A nanobody against a glyoxalase-family protein from Thermotogae

An exposed stretch of beta strands poses a mixed chemical problem. Its aromatic and aliphatic side chains offer surface to bury, but hydroxyls, amides and charges lie among them, and a binder that strips these of water must compensate them. The site considered here belongs to a glyoxalase/fosfomycin resistance/dioxygenase domain-containing protein from Thermotogae, and the binder is a nanobody of 118 residues. All structures and effects on binding described here come from computer prediction, not from experiment.

Target sequence: MEIQVATISVSSLERARVFYEEILGFEPDIFYEQTNWQSYKLDGTAGFGIIETPGLKRNRNSDILNFRITGVEELWNRIKDTVEIDTPLETTPYGILKFVIRDPDGFRIGFVEKIEA

Starting nanobody: QVKLEESGGGLVQAGGSLRLSCAASGSTFGTVFMGWFRQAPGKEREFVADIFRAAGTTYYADSVKGRFTIYRDNYKNTVYLQMNSLKPEDTAVYYCNAVDQLSSRIYWGQGTQVTVSS

Backbone model:
């Protein structure tokens, strides 16, 4: 079993595209204008998408998507002053380097890297 | 590859009903949206209805809201368009489409003719 594509709701597609593409550096894949859905390429077969949902309320839940990347500390230093921080950069006891931010609608986005020899 | 096969078109009197079917086959795992467009003679292809497969959310063109209903059967990879209160201006070739994330492509069926007589 694997995730096909994880799609989250956003209140403004234009604002979210700036956040995910220009700030976070996600690579756009398909724009489906009929539903205002933008997908992004990830490594492997899984995908990520955003879909414009009129009337969306700010997300206050603990829902999260974690993205495993290389260079988590580099990304943190690049964006930490331009995004809403949920959990600052930290190292876990099991050698995980991670931080969590919130997108413009409050959805939590985590970035995770395993640090091992 | 996604293959789409439409059926259910035909001739109907104004005020009547038809149900279109679109069966998807092949590598359908990555399909995110399935929907319907139509093209009348001398006009550009226009959006009719769409469904977001994961959530079941539906989308409609203003010209068909309240008359047409899109719904799915995920077990058969089939999407339906129930068309009620048909008007002569609904006469067109109806095309099924599928938006596939894995292949980064939009697939189209061959089309099925709907003719509404006055």
């Amino acid at each position: 079993m694997e995730i096909q594509v994880a799609t989250i709701s956003v209140s403004s597609l234009e604002r979210a595209r700036v956040f995910y593409e220009e700030i976070l550096g996600f690579e756009p894949d398909i724009f489906y204008e009929q539903t205002n859905w933008q997908s992004y390429k990830l490594d492997g077969t899984a995908g990520f998408g955003i879909i414009e949902t009129p009337g969306l309320k700010r997300n206050r839940n603990s829902d999260i998507l974690n993205f495993r990347i290389t260079g988590v500390e580099e990304l943190w230093n690049r964006i930490k002053d331009t995004v809403e921080i949920d959990t600052p950069l930290e190292t876990t006891p099991y050698g995980i380097l991670k931080f969590v931010i919130r997108d413009p609608d409050g959805f939590r986005i985590g970035f995770v890297e395993k640090i091992e020899a | 590859q996604v293959k789409l096969e439409e059926s259910g078109g035909g001739l109907v009197q104004a005020g009547g009903s038809l149900r279109l079917s679109c069966a998807a086959s092949g590598s359908t795992f990555g399909t995110v949206f399935m929907g319907w467009f139509r093209q009348a003679p001398g006009k550009e292809r226009e959006f009719v209805a769409d469904i977001f497969r994961a959530a079941g959310t539906t989308y409609y063109a203003d010209s068909v809201k309240g008359r047409f209903t899109i719904y799915r059967d995920n077990y058969k990879n089939t999407v339906y368009l129930q068309m009620n209160s048909l008007k002569p201006e609904d006469t067109a070739v109806y095309y099924c489409n599928a938006v596939d994330q894995l292949s980064s492509r939009i697939y189209w069926g061959q089309g099925t003719q709907v003719t509404v007589s006055s």

Residues are numbered sequentially along each chain, without an antibody numbering scheme. At the start, the binder's Phe33, Asp50, Asn97, Val99 and Ile106 surround the target's Tyr32. The CDR1 loop reaches the target's Gln4 and Trp37, CDR3 extends to its Asp29, Lys41 and Thr45, and two framework phenylalanines rest on its Gln34. Each variant is made from the best design so far and compared with it.

Phe29Tyr, in CDR1, is predicted to make no difference. The binder's phenylalanine lies against the target's Gln4 and forms a backbone hydrogen bond with it. Tyrosine keeps the bond and loses the packing, which suggests that the ring contact is worth little. Phe29 stays.

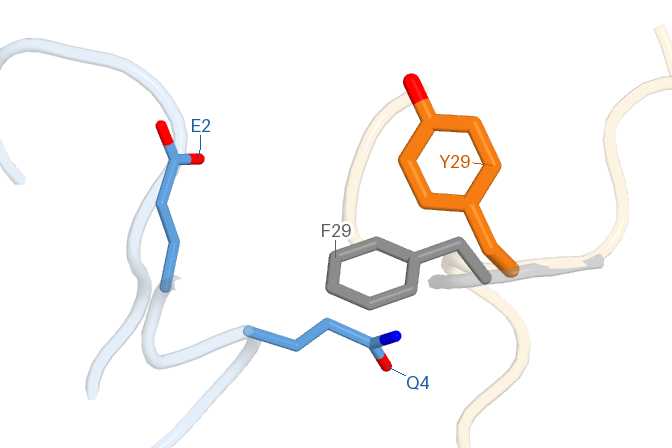
Phe29Tyr beside the target's Glu2 and Gln4, with the old side chain gray, the new one orange and target residues blue. Here and below, any dashes link polar atoms that lie close in one sampled model; a bond that most other predictions lack is treated as absent in the text.

The predicted effect of Asn97Asp, in CDR3, is favorable. Both side chains hydrogen bond to the target's Tyr32, but a carboxylate is a stronger acceptor for a phenolic hydroxyl than an amide is, which may explain the gain. The binder's Phe52 also comes to rest on the target's Ile51. Asp97 is carried forward.

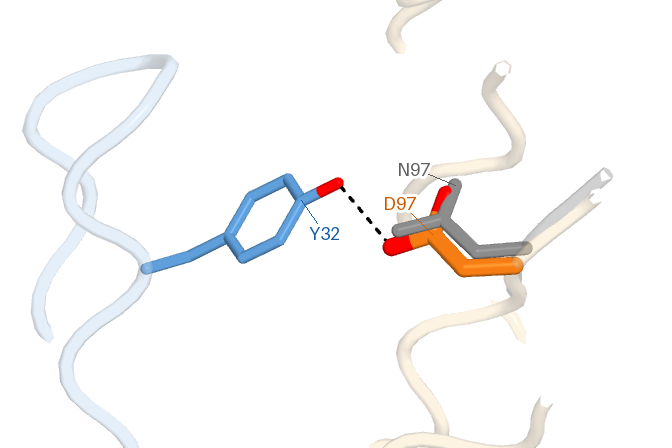
Asn97Asp with the target's Tyr32.

Modelled binding after Asp50Thr, in CDR2, is stronger. The aspartate hydrogen bonds to the target's Tyr32 and lies against both that residue and Thr35, whereas threonine only grazes them. The contacts therefore do not explain the gain. Possibly, with the binder's Asp97 already engaging this tyrosine, a second carboxylate costs more in repulsion and lost hydration than it returns. Thr50 is kept.

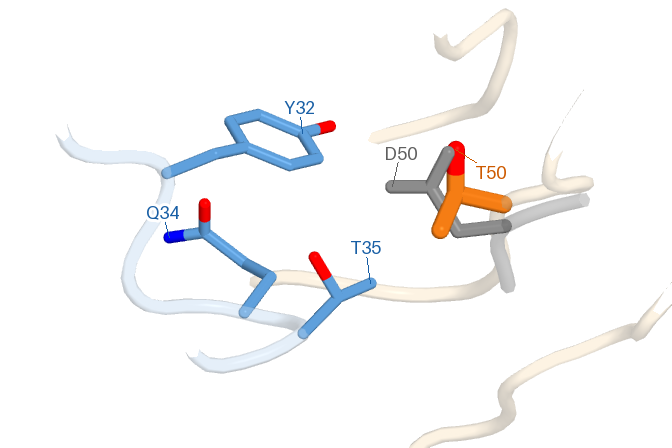
Asp50Thr with the target's Tyr32, Gln34 and Thr35.

For Phe29Ile, the computed call is no difference. Isoleucine leans on the target's Gln4 as phenylalanine does, so an aromatic ring seems to have no special value here. The best design so far is unchanged.

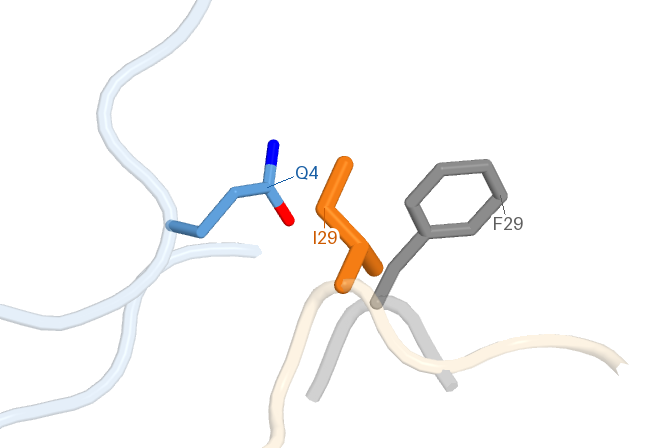
Phe29Ile with the target's Gln4.

The effect of Gly30Asp on binding is predicted to be favorable. This CDR1 glycine scarcely reaches the target's Gln4, while aspartate lies against it and makes both side-chain and backbone hydrogen bonds, a natural pairing for an exposed amide. The binder's Thr31 adds another backbone bond to Gln4, and its Thr50 now hydrogen bonds and packs with the target's Tyr32. These gains apparently outweigh the packing lost between the binder's Phe33 and the target's Ile51, and between its Gln101 and the target's Trp37 and Gly47. Asp30 joins the design.

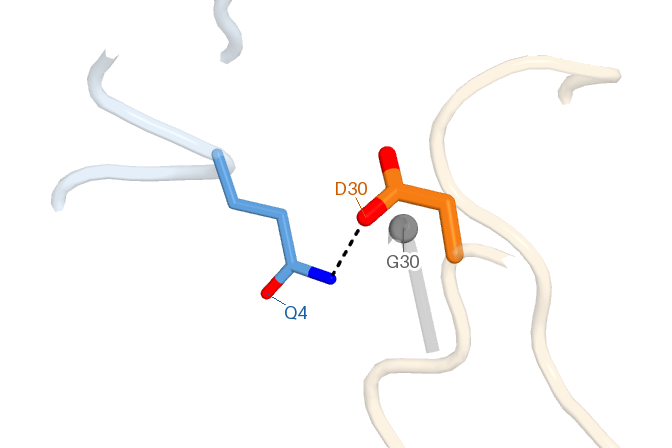
Gly30Asp with the target's Gln4.

Binding after Phe33Tyr is expected to be much weaker. The CDR1 phenylalanine nestles among the target's Tyr32, Thr35 and Trp37, and with tyrosine no reliable bound arrangement emerges. The likely reading is that this snug spot has no room or partner for an added hydroxyl. Phe33 remains.

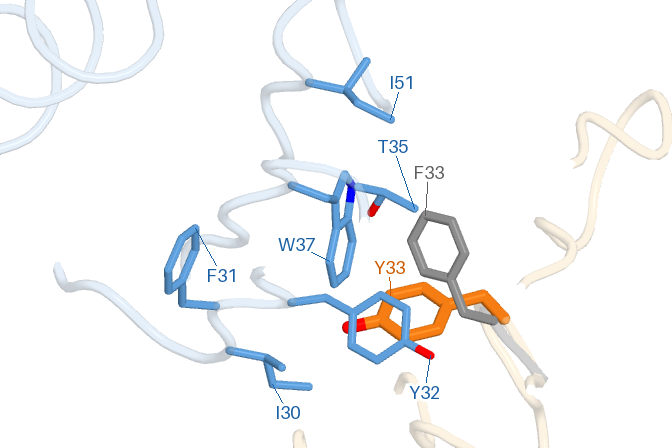
Phe33Tyr, laid onto the earlier design's pose, among target residues including Tyr32, Thr35 and Trp37.

Ser104Asp, in CDR3, is predicted to be worse. Serine hydrogen bonds to both Asp29 and Lys41 of the target and touches its Ile30. Aspartate forms a salt bridge with Lys41 but also brings its negative charge close to Asp29. A hydroxyl can serve both charges, whereas a carboxylate probably loses more to one than it gains from the other. The serine is retained.

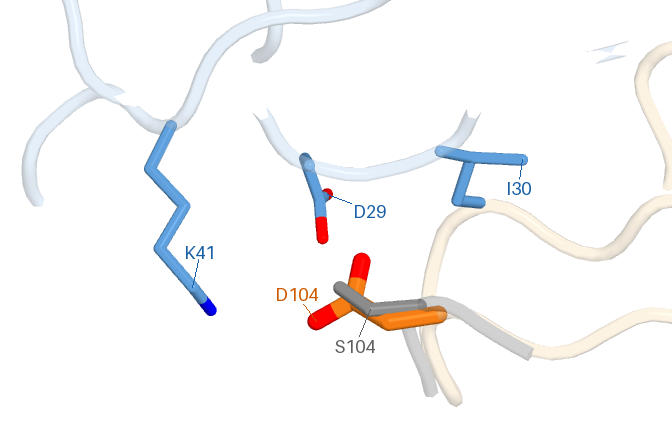
Ser104Asp with the target's Asp29, Ile30 and Lys41.

The computed effect of Asp30Tyr is detrimental. Tyrosine reaches farther, hydrogen bonding to the target's Glu2 and Thr45, but gives up both of the aspartate's bonds to Gln4. The binder's Phe29 regains its hold on Gln4, while its Thr50 and Asp97 lose a hydrogen bond and a packing contact, respectively, with the target's Tyr32. New contacts at the edge seem a poor trade for loosening the center, and Asp30 stays.

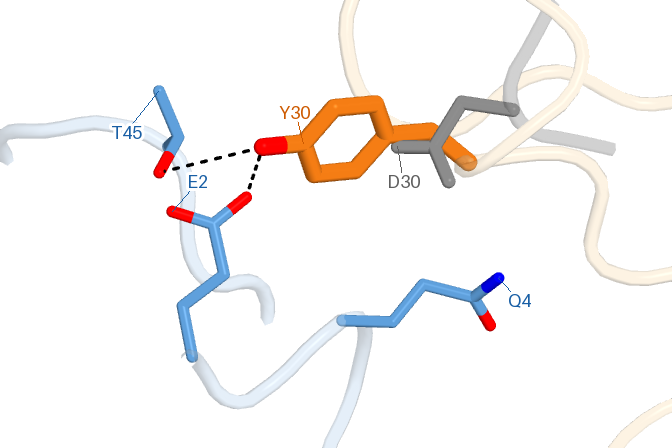
Asp30Tyr with the target's Glu2, Gln4 and Thr45.

Predicted binding after Tyr59Arg, in CDR2, is far weaker. Tyrosine rests on the target's Thr35. Arginine touches Thr35 and Ile51 and hydrogen bonds to the target backbone at Thr35 and Glu52, but the nanobody shifts and its Phe52 leaves the target's Thr7. The new bonds may come at the expense of the overall fit, and the mutation is dropped.

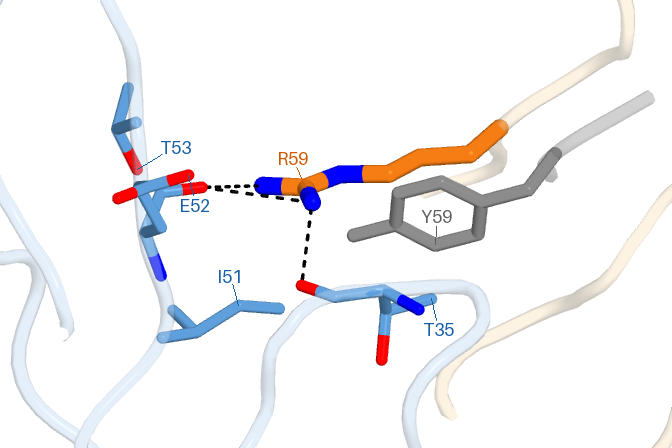
Tyr59Arg with the target's Thr35, Ile51, Glu52 and Thr53.

For Ser104Asn, the modelled call is much worse. Asparagine presses against the target's Asp29 and Ile30 and makes neither of serine's hydrogen bonds. Since a neutral replacement also fares badly, charge cannot be the whole story at this position, and small size and hydroxyl geometry probably matter too. Ser104 is kept.

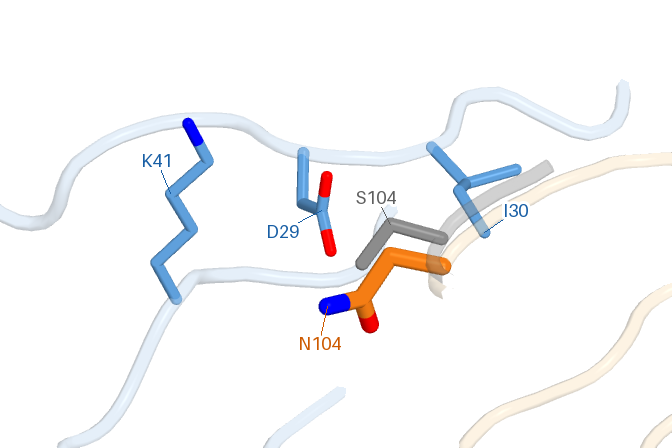
Ser104Asn with the target's Asp29, Ile30 and Lys41.

The predicted effect of Thr50His is strongly detrimental. Threonine fits against the target's Tyr32 and hydrogen bonds to it, while the histidine variant has no dependable docked position. An imidazole ring is plausibly too bulky for this crowded spot, so Thr50 remains.

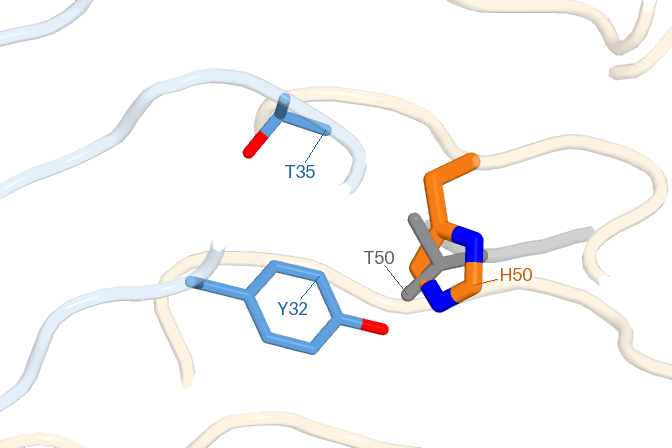
Thr50His with the target's Tyr32 and Thr35.

Computed binding after Val99Leu, in CDR3, is about the same. Valine covers the target's Ile30 and Tyr32, and leucine extends this contact to Trp37, while the binder's Ile106 moves from Ile30 to Tyr32. The nonpolar packing seems to be rearranged without net benefit, and valine stays.

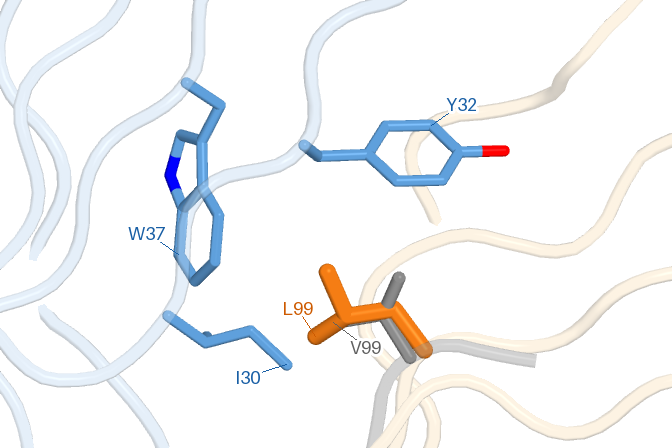
Val99Leu with the target's Ile30, Tyr32 and Trp37.

Val99Ile is predicted to be worse. Isoleucine touches the same Ile30 and Tyr32 of the target, but the binder's Ile106 loses Ile30 with nothing in exchange. Leucine is tolerated at the same volume, so shape is the likelier cause: the enlarged beta-branched side chain may adapt less easily to its neighbors. It is not adopted.

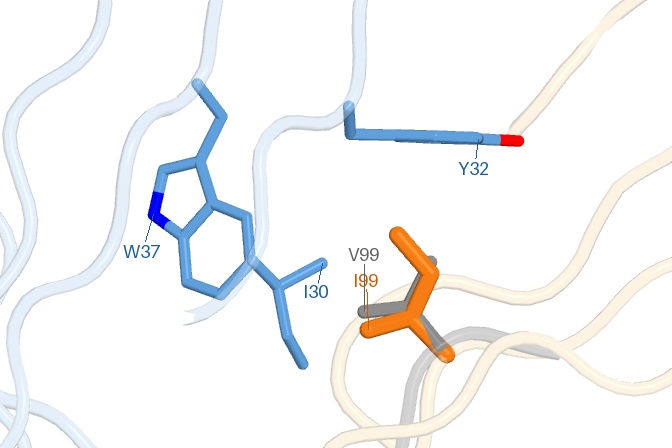
Val99Ile with the target's Ile30, Tyr32 and Trp37.

The modelled effect of Phe29Ser is favorable. In the best design so far, the binder's Phe29 no longer has a lasting contact with the target, and serine has none either, so contacts offer no explanation. A small polar residue may simply suit this loop better than the large side chains tried there. Ser29 is carried forward.

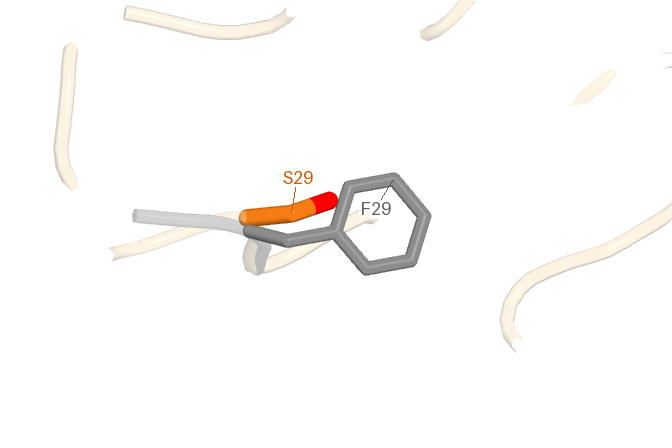
Phe29Ser, with no target residue near enough to be drawn.

Binding after Thr50Val is predicted to be weaker. Valine has nearly the shape of threonine and still lies against the target's Tyr32, but cannot hydrogen bond to it. The comparison points to the hydroxyl as useful, and a bond regained between the binder's Ser104 and the target's Lys41 does not make up the loss. Thr50 stays.

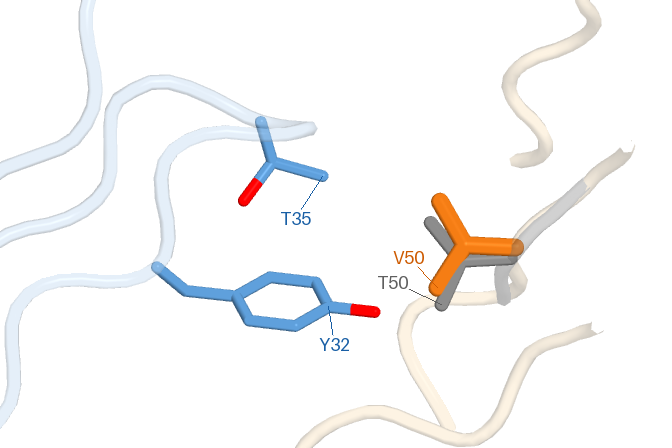
Thr50Val with the target's Tyr32 and Thr35.

For Val99Leu, now in the design carrying Ser29, the computed call is no difference. Valine here already reaches the target's Ile30, Tyr32 and Trp37, so leucine finds no new partner. The binder's Asp97 and Ser104 lose packing on the target's Tyr32 and Ile30, respectively, at no evident cost. Val99 is retained.

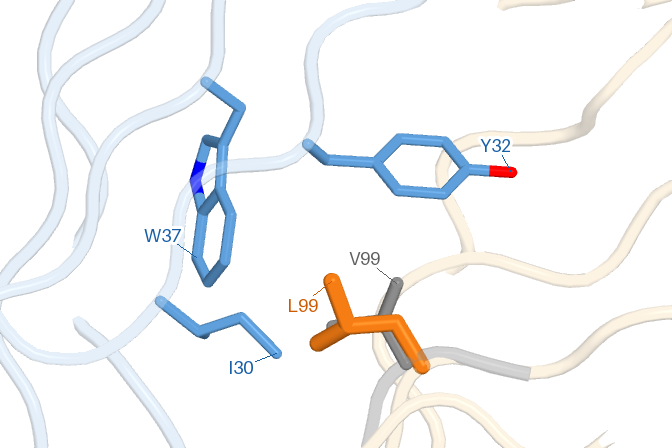
Val99Leu with the target's Ile30, Tyr32 and Trp37.

The predicted effect of Leu102Phe, in CDR3, is detrimental. Either side chain rests on the target's Thr45. With the ring, however, the binder's Gln101 loses its contact with the target's Gln4 and its hydrogen bond to the Thr45 backbone, and the binder's Ser104 leaves the target's Ile30. The bulkier group appears to unsettle the loop, and leucine is kept.

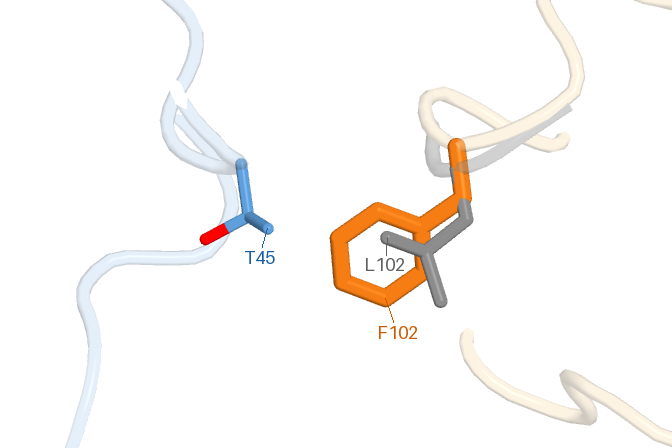
Leu102Phe with the target's Thr45.

Modelled binding after Met34Arg, in CDR1, is weaker. Neither side chain holds a contact with the target, yet the binder loses hydrogen bonds from Asp30 to the target's Gln4 and from Thr50 to its Tyr32, along with the packing of Asp97 on that tyrosine. This position usually faces a nanobody's core, where a charge could disturb the support for the loops. Met34 stays.

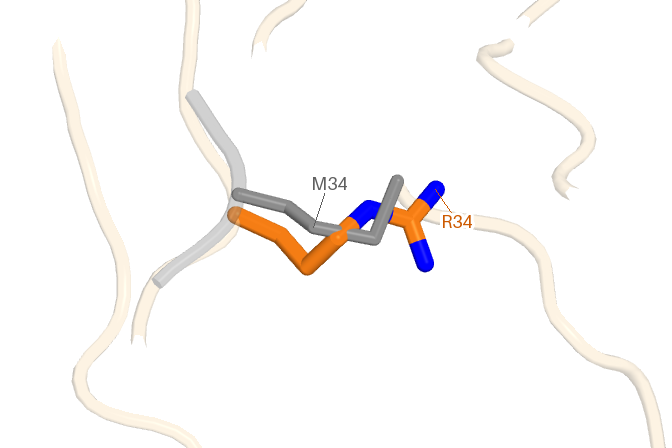
Met34Arg, with no target residue within drawing range.

The best design overall carries Phe29Ser + Gly30Asp + Asp50Thr + Asn97Asp. It is predicted to bind far better than the starting nanobody, and its interface is modelled with confidence.

Final nanobody: QVKLEESGGGLVQAGGSLRLSCAASGSTSDTVFMGWFRQAPGKEREFVATIFRAAGTTYYADSVKGRFTIYRDNYKNTVYLQMNSLKPEDTAVYYCDAVDQLSSRIYWGQGTQVTVSS

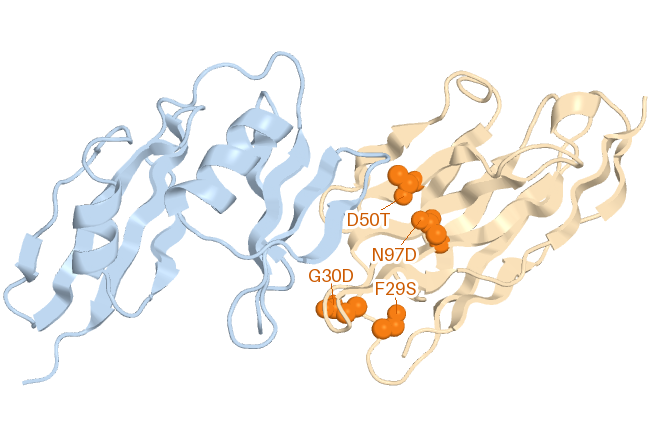
The whole final complex, with the target pale blue, the binder pale orange and the side chains that differ from the start as orange spheres.

The predictions favor a binder organized around the target's Tyr32, with a carboxylate at binder position 97 and a small neutral hydroxyl at 50 as hydrogen-bonding partners. Phenylalanine at 33 and valine or leucine at 99 cover this tyrosine and the target's Trp37. Toward the edges, they favor aspartate at 30 for the target's Gln4, serine at 104 beside its Asp29, tyrosine at 59 on its Thr35 and leucine at 102 on its Thr45, with serine at the noncontacting position 29. The binder's Phe37, Phe47 and Phe52 also contribute packing, though their importance is untested.

The same predictions argue against a hydroxyl on the ring at 33, isoleucine at 99, bulky rings at 30, 50 or 102, arginine at 34 or 59, and aspartate or asparagine at 104. On this surface they favor compact, well-placed polar groups around an undisturbed nonpolar center over longer side chains that reach for extra contacts.